# Reshaping an antibody against a bacterial anti-sigma factor antagonist

The target is a bacterial anti-sigma factor antagonist, a type of protein that helps regulate transcription.

Target sequence: MELYIETRTKNQAYIIDVQGEVDLYSSPTMREYILKTLRQQHPPLLIIELSRVNYMDSSGIATLVEGLQLANEYHIKFRLVGLSPIVLEVFQLARLERVFAIFKTEEEALKDD

The site is mostly helical, with a hydrophobic patch bordered by polar and positively charged side chains. The binder is an antibody Fv, numbered sequentially along each chain.

Starting design: VH: QVQLQESGPGLVKPSETLSLTCTVSGFSIEGDEYHWVRQAPGKGLEWLGVITEYGFIGYNTPFTSRLTISVDTSKNQFSLKLSSVTAADTAVYYCAREADEALQHWGQGTLVTVSS VL: EIVLTQSPDFQSVTPKEKVTITCRASQSVGNYLHWYQQKPDQSPKLLIKHASTLHSGIPSRFSGSGSGTDFTLTINSLEAEDAATYYCQQDKELPLTFGQGTKLEIK

In silico complex, binder last:
Amino acid sequence: MELYIETRTKNQAYIIDVQGEVDLYSSPTMREYILKTLRQQHPPLLIIELSRVNYMDSSGIATLVEGLQLANEYHIKFRLVGLSPIVLEVFQLARLERVFAIFKTEEEALKDD
Amino acid sequence: QVQLQESGPGLVKPSETLSLTCTVSGFSIEGDEYHWVRQAPGKGLEWLGVITEYGFIGYNTPFTSRLTISVDTSKNQFSLKLSSVTAADTAVYYCAREADEALQHWGQGTLVTVSS
Amino acid sequence: EIVLTQSPDFQSVTPKEKVTITCRASQSVGNYLHWYQQKPDQSPKLLIKHASTLHSGIPSRFSGSGSGTDFTLTINSLEAEDAATYYCQQDKELPLTFGQGTKLEIK
Repeated sequence: MELYIETRTKNQAYIIDVQGEVDLYSSPTMREYILKTLRQQHPPLLIIELSRVNYMDSSGIATLVEGLQLANEYHIKFRLVGLSPIVLEVFQLARLERVFAIFKTEEEALKDD
Repeated sequence: QVQLQESGPGLVKPSETLSLTCTVSGFSIEGDEYHWVRQAPGKGLEWLGVITEYGFIGYNTPFTSRLTISVDTSKNQFSLKLSSVTAADTAVYYCAREADEALQHWGQGTLVTVSS
Repeated sequence: EIVLTQSPDFQSVTPKEKVTITCRASQSVGNYLHWYQQKPDQSPKLLIKHASTLHSGIPSRFSGSGSGTDFTLTINSLEAEDAATYYCQQDKELPLTFGQGTKLEIK
């Protein structure tokens, strides 16, 4: 199961674009990108683009929670884009939808609050 | 079936740290959301914070600098530490389990008095 | 932060009468509004979840209604055991917030 990650910038936002499956074996890679970006780049907005992620288990979700909590510590806005219907349902059952800023599209996540 | 039990000192001196533990039985603490709520004598309910299934910990805004919630999964316990207490922190402290999107299970509560 | 305002703060009621308690939210909470009963020296007890769903084991004389910002708890034929303080609570967003409470006494 290969995970592909590319990073890009748009306006003032840093975007981590994730493709493939996020599971116990691949989530450390996504974690490394997220934490490195927060610690080194310090963008005013970090977007995790997940629309090309076709599977995510509990290890991936826990990685996103860790990223959110570190972003909050650094006062960096942290936004999720393109959660699949199945992953969004898991978020809703765990009430994480009230914790994360979740958007359907990257364009929506780039808009100013 | 699910039971929650608060434990800890009932008397804490001003400026010290209030420390409580909630022991959960009948269910694994890792599978749900667990909350701390308090009630000053004669007053209403005040939410303090939550620990969720995926490890998110959230605090009520006035407490973000003084409150720490932690979990010990090996003992099926979660804990509260509130630093720099004053008389205003005197309250009954409850732990509660969020099930089916409501606070369905509550501990019996423990009174903590802040007094010199 | 969503503020919940209950009305009335206190009510003295004759047994068998109908009691209505209201809860108003400062912004929409959808149906993420729950009702609790708390008797003296006891923990809160869930009565109604999601505005109108009666919790298991709660007598059918209790009912809830409303959505968005305006909610009502109704006790259709008050019994002596219903003397308690009642709280509404929202979990639409963090922080969770409670209404200030409504104390019912029986005449």

At the start, heavy-chain Tyr54 and Phe56 cover the hydrophobic patch, while heavy-chain Glu98 and light-chain Asp91 form salt bridges with target Arg98 and Arg95, respectively. All structures and effects on binding here are computational predictions rather than measurements.

## Trial 1: heavy-chain Glu33 to Asn, light-chain Tyr32 to Arg

Heavy-chain Glu33 only grazes target Ala94, and light-chain Tyr32 rests against target Arg95. Replacing them with Asn and Arg is predicted to boost binding, and this variant becomes the current lead.

Asn33 makes a hydrogen bond to the backbone of target Ala94, while Arg32 lies against target Arg95 despite their shared charge. The new bond may outweigh that repulsion, but neither replacement is tested alone.

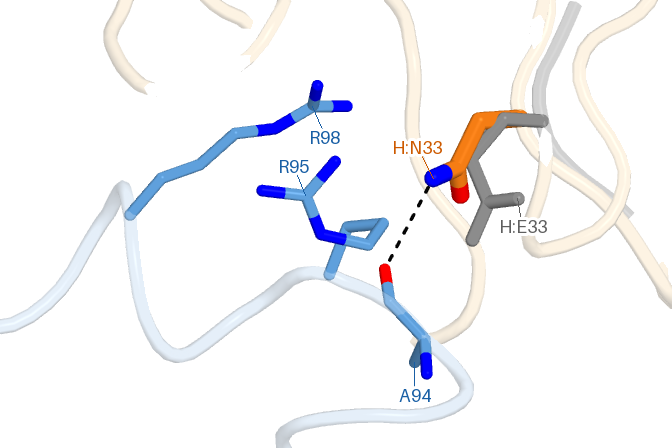
Heavy-chain Glu33 to Asn, with the old side chain gray, the new one orange, and target Ala94, Arg95 and Arg98 blue. These views use one predicted model apiece and draw its polar contacts as dashes; a bond that most other predictions lack is treated as absent in the text.

## Trial 2: heavy-chain Glu53 to Arg

Glu53, in the heavy-chain CDR-H2 loop, contacts target Ala94. Reversing its charge is predicted to be advantageous, so Arg53 joins the current lead.

Arg53 keeps the same contact, and light-chain Leu94 now reaches target Val99. A small adjustment in fit may be responsible, since the local contacts do not explain the gain.

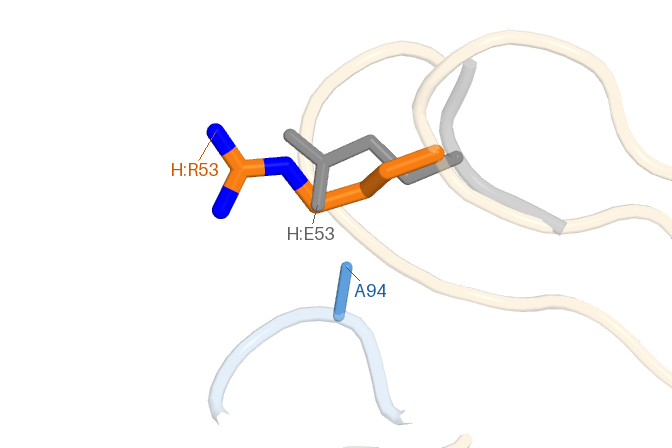
Heavy-chain Glu53 to Arg, beside target Ala94.

## Trial 3: heavy-chain Arg53 to Ala and Gly58 to Leu

Heavy-chain Arg53 lies against target Ala94, whereas Gly58 has no consistent target partner. Together, the replacements are predicted to diminish binding sharply, and the current lead stands.

The antibody can no longer be placed reliably. Alanine removes most of a contacting side chain, and leucine adds bulk where there was none, so either could be responsible.

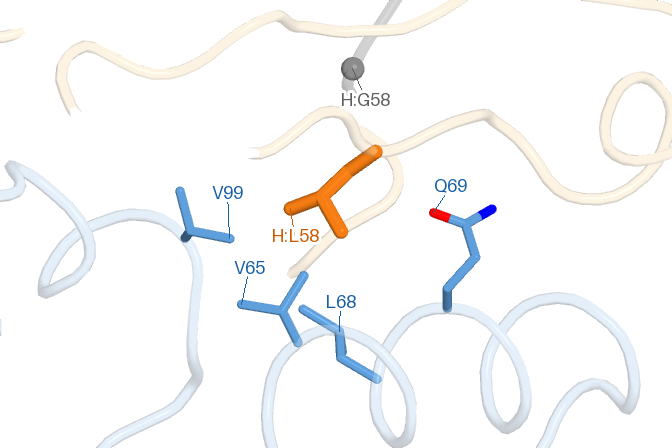
Heavy-chain Gly58 to Leu, with target Val65, Leu68, Gln69 and Val99.

## Trial 4: heavy-chain Gly58 to Leu, light-chain Arg32 to Tyr

The same glycine replacement now accompanies a return to tyrosine at light-chain Arg32, which sits near target Arg95. This pair is predicted to be severely damaging and is dropped.

No dependable complex emerges. Tyrosine was compatible with the starting interface, so suspicion falls on the recurring Leu58, which may crowd its neighbours.

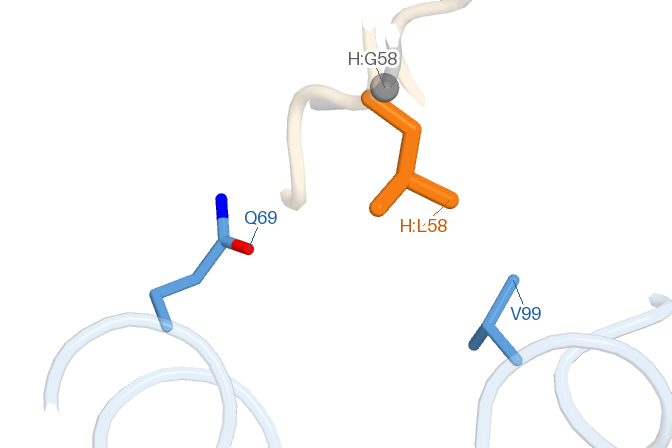
Heavy-chain Gly58 to Leu, overlaid on the earlier pose with target Gln69 and Val99.

## Trial 5: light-chain Asp91 to Arg and Glu93 to Val

Besides its salt bridge, light-chain Asp91 uses its backbone to hydrogen-bond with target Arg95 and Arg98. Nearby Glu93 just brushes target Arg98. Replacing both acids is predicted to diminish binding greatly, so both stay.

The variant's placement is uncertain. Putting a positive charge opposite the target's arginines plausibly turns attraction into repulsion.

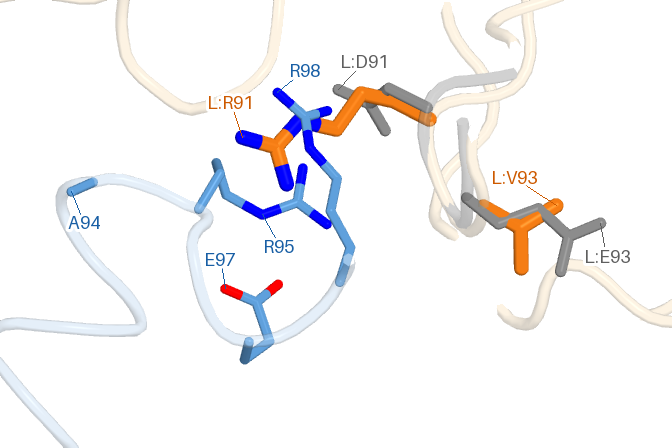
Light-chain Asp91 to Arg and Glu93 to Val, overlaid on the earlier pose with target Ala94, Arg95, Glu97 and Arg98.

## Trial 6: heavy-chain Thr52 to Trp and Phe56 to Trp

Heavy-chain Thr52 skims target Leu96, and Phe56 nestles against target Leu68, Gln69 and Val99. The tryptophans are predicted to be highly damaging and are not kept.

With no trustworthy pose to inspect, one reasonable inference is that the large indole rings overfill the space beside the hydrophobic patch.

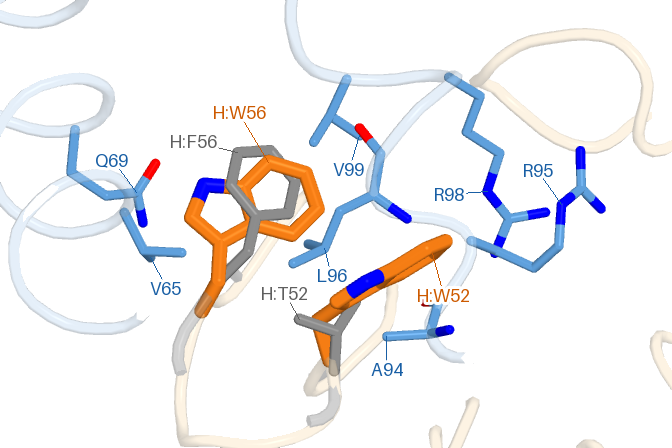
Heavy-chain Thr52 to Trp and Phe56 to Trp, overlaid on the earlier pose near target Val65, Gln69, Leu96 and Val99.

## Trial 7: heavy-chain Glu98 to Asp, light-chain Asp91 to Glu

These acids pair with target Arg98 and Arg95, respectively, and the replacements preserve charge while changing length. The exchange is predicted to diminish binding substantially, leaving the current lead in place.

The antibody finds no convincing position. Salt bridges depend on distance and angle, so shifting a carboxylate by one carbon may be enough to disrupt them.

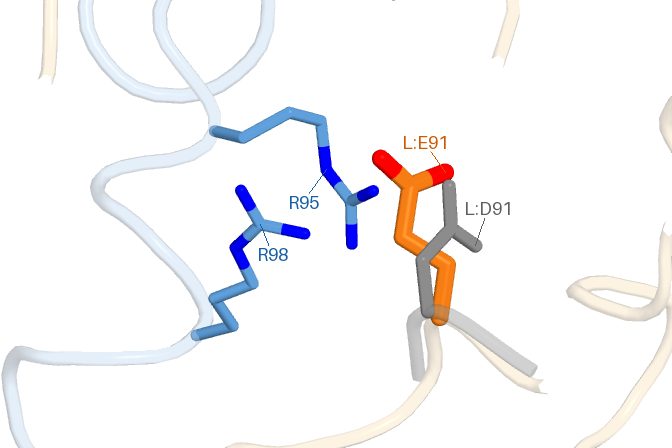
Light-chain Asp91 to Glu, overlaid on the earlier pose with target Arg95 and Arg98.

## Trial 8: heavy-chain Glu98 to Asp, light-chain Asp91 to Ser

Here the partner of target Arg98 is shortened, while the partner of target Arg95 becomes neutral. The combination is predicted to be very damaging and is set aside.

The antibody adopts a different pose, in which both new residues touch target Tyr25 and Asp98 hydrogen-bonds to it. This suggests that the original acids help set the antibody's orientation.

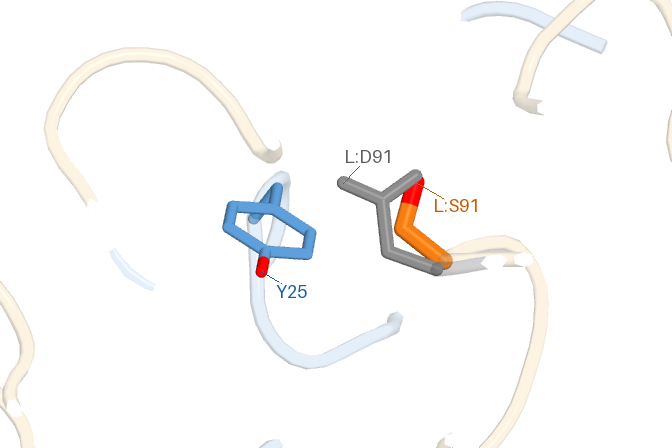
Light-chain Asp91 to Ser near target Tyr25, with the earlier binder overlaid on the variant's pose.

## Trial 9: heavy-chain Asn33 to Val, light-chain Leu94 to Phe

Heavy-chain Asn33 bonds to the backbone of target Ala94, and light-chain Leu94 leans on target Arg98 and Val99. Changing both is predicted to diminish binding markedly, so neither replacement is retained.

The resulting contacts are unclear. Valine's side chain cannot hydrogen-bond, and a rigid phenyl ring may fit poorly in leucine's place.

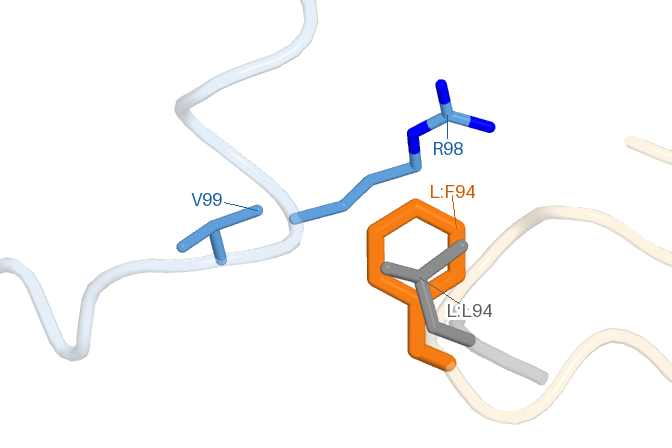
Light-chain Leu94 to Phe, with target Arg98 and Val99.

## Trial 10: heavy-chain Tyr54 to Phe

Heavy-chain Tyr54 sits among target Ser58, Ile61, Val90 and Ala94. Removing its hydroxyl is predicted to be tolerated, with binding about unchanged, and the current lead keeps tyrosine.

Phe54 preserves those contacts and adds target Leu96. The ring appears to do the work on this largely nonpolar surface.

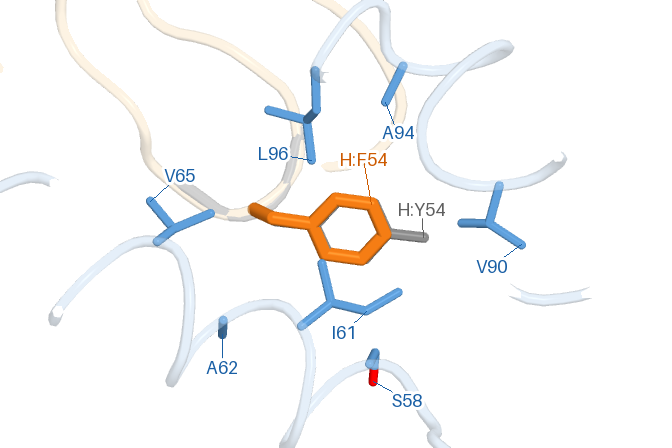
Heavy-chain Tyr54 to Phe, near target Ser58, Ile61, Val90, Ala94 and Leu96.

## Trial 11: light-chain Glu93 to Asp and Leu94 to Thr

Light-chain Glu93 lightly touches target Arg98, while Leu94 covers target Arg98 and Val99. Shortening both is predicted to be strongly damaging, and the variant is discarded.

No reliable arrangement appears. Smaller, more polar threonine may give up leucine's hydrophobic packing, although Asp93 could also contribute.

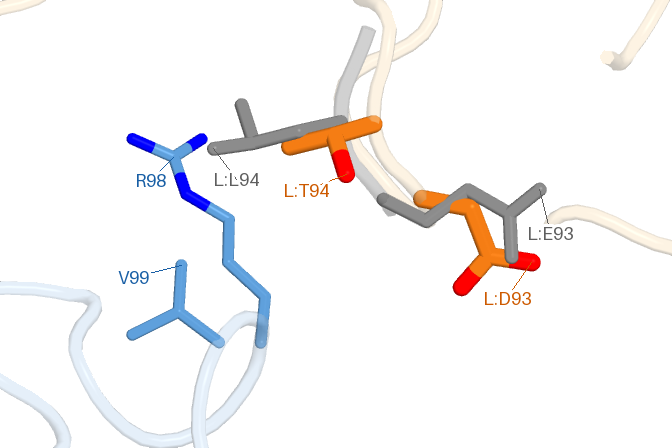
Light-chain Glu93 to Asp and Leu94 to Thr, overlaid on the earlier pose with target Arg98 and Val99.

## Trial 12: heavy-chain His35 to Tyr, light-chain Asp91 to Gly

Heavy-chain His35 has a marginal contact with target Arg98, and light-chain Asp91 engages target Arg95 and Arg98. These replacements are predicted to diminish binding steeply, so the current lead holds.

The pose is unresolved. Glycine removes the carboxylate and may loosen the loop, while tyrosine may be too bulky.

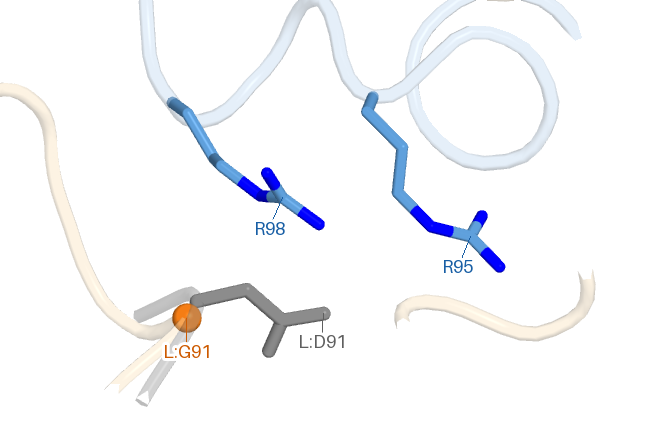
Light-chain Asp91 to Gly, with target Arg95 and Arg98.

## Trial 13: heavy-chain His35 to Gln, light-chain Asp91 to Gln

The same arginine-facing residues both become glutamine. This is predicted to be severely damaging and is not carried forward.

Again, the complex is poorly defined. Glutamine can hydrogen-bond but cannot form a salt bridge, so polarity alone may be insufficient opposite target Arg95. Losing the histidine may matter too.

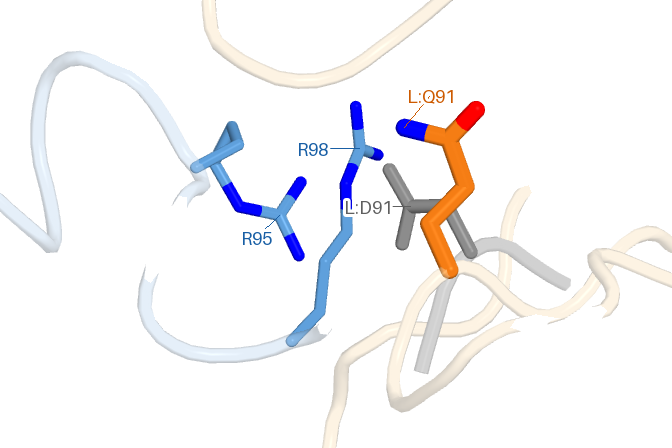
Light-chain Asp91 to Gln, with target Arg95 and Arg98.

## Trial 14: heavy-chain Gly55 to Phe and Phe56 to Arg

Heavy-chain Gly55 grazes target Val65 and Gln69, while Phe56 contacts target Leu68, Gln69 and Val99. The new pair is predicted to diminish binding greatly and is rejected.

The antibody's position is in doubt. A ring in place of glycine could collide with the target helix, and arginine would bring charge onto a mostly hydrophobic surface.

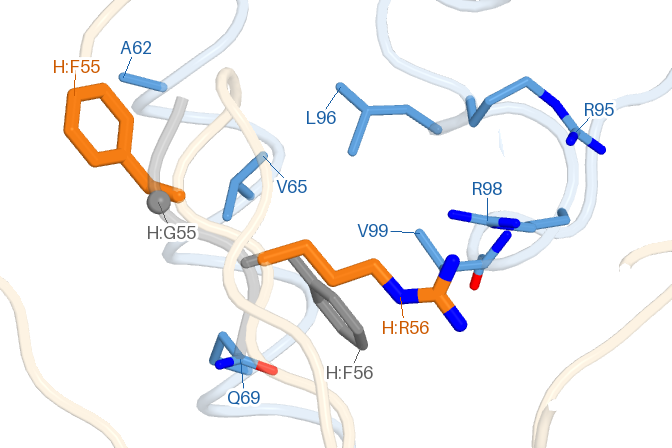
Heavy-chain Gly55 to Phe and Phe56 to Arg, overlaid on the earlier pose near target Ala62, Val65, Gln69 and Val99.

## Trial 15: heavy-chain Thr52 to Ala and Tyr54 to Phe

Heavy-chain Thr52 scarcely reaches target Leu96, and Tyr54 meets target Ser58, Ile61, Val90 and Ala94. Trimming both is predicted to be advantageous, making this variant the current lead.

Ala52 has no persistent target contact, but Phe54 adds target Leu96 and heavy-chain Phe56 regains target Val65. Because Phe54 alone made little difference, Ala52 seems to matter, by itself or together with Phe54. Its smaller size may let the loop settle against the patch.

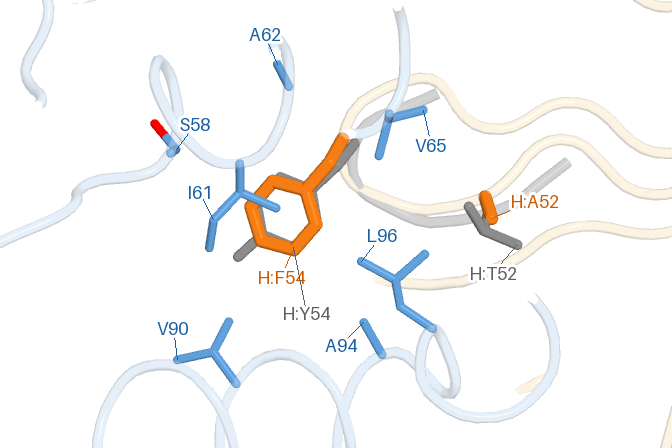
Heavy-chain Thr52 to Ala and Tyr54 to Phe, near target Ser58, Ile61, Val65, Val90, Ala94 and Leu96.

## The resulting design and what the predictions favor

The best design comes from trial 15 and is predicted to bind far better than the start. It carries heavy-chain Asn33, Ala52, Arg53 and Phe54, plus light-chain Arg32.

Final design: VH: QVQLQESGPGLVKPSETLSLTCTVSGFSIEGDNYHWVRQAPGKGLEWLGVIARFGFIGYNTPFTSRLTISVDTSKNQFSLKLSSVTAADTAVYYCAREADEALQHWGQGTLVTVSS VL: EIVLTQSPDFQSVTPKEKVTITCRASQSVGNRLHWYQQKPDQSPKLLIKHASTLHSGIPSRFSGSGSGTDFTLTINSLEAEDAATYYCQQDKELPLTFGQGTKLEIK

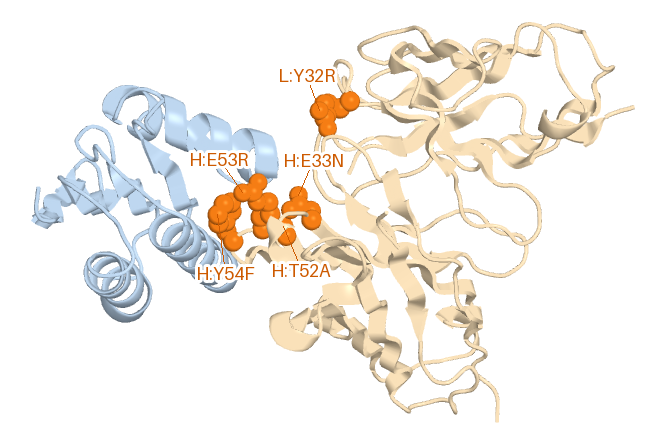
The whole final complex, with the target pale blue, the binder pale orange, and side chains that differ from the start as orange spheres.

The predictions favor aromatic rings at heavy-chain positions 54 and 56, covering target Ile61, Val65, Leu68, Val90, Leu96 and Val99. Small residues appear to suit heavy-chain positions 52, 55 and 58, in a loop whose backbone hydrogen-bonds to target Gln69 at Gly55 and Ile57.

Beside the patch, they favor acids of particular lengths: heavy-chain Glu98 for target Arg98, and light-chain Asp91 for target Arg95. Heavy-chain Asn33 supplies a hydrogen bond to the target backbone, and light-chain Leu94 adds aliphatic packing.

The changes to avoid, all inferred from paired replacements, are adding bulk around the aromatic rings, putting charge at heavy-chain position 56, replacing light-chain Leu94 with a larger or more polar residue, and altering the charge or reach of the salt-bridging acids.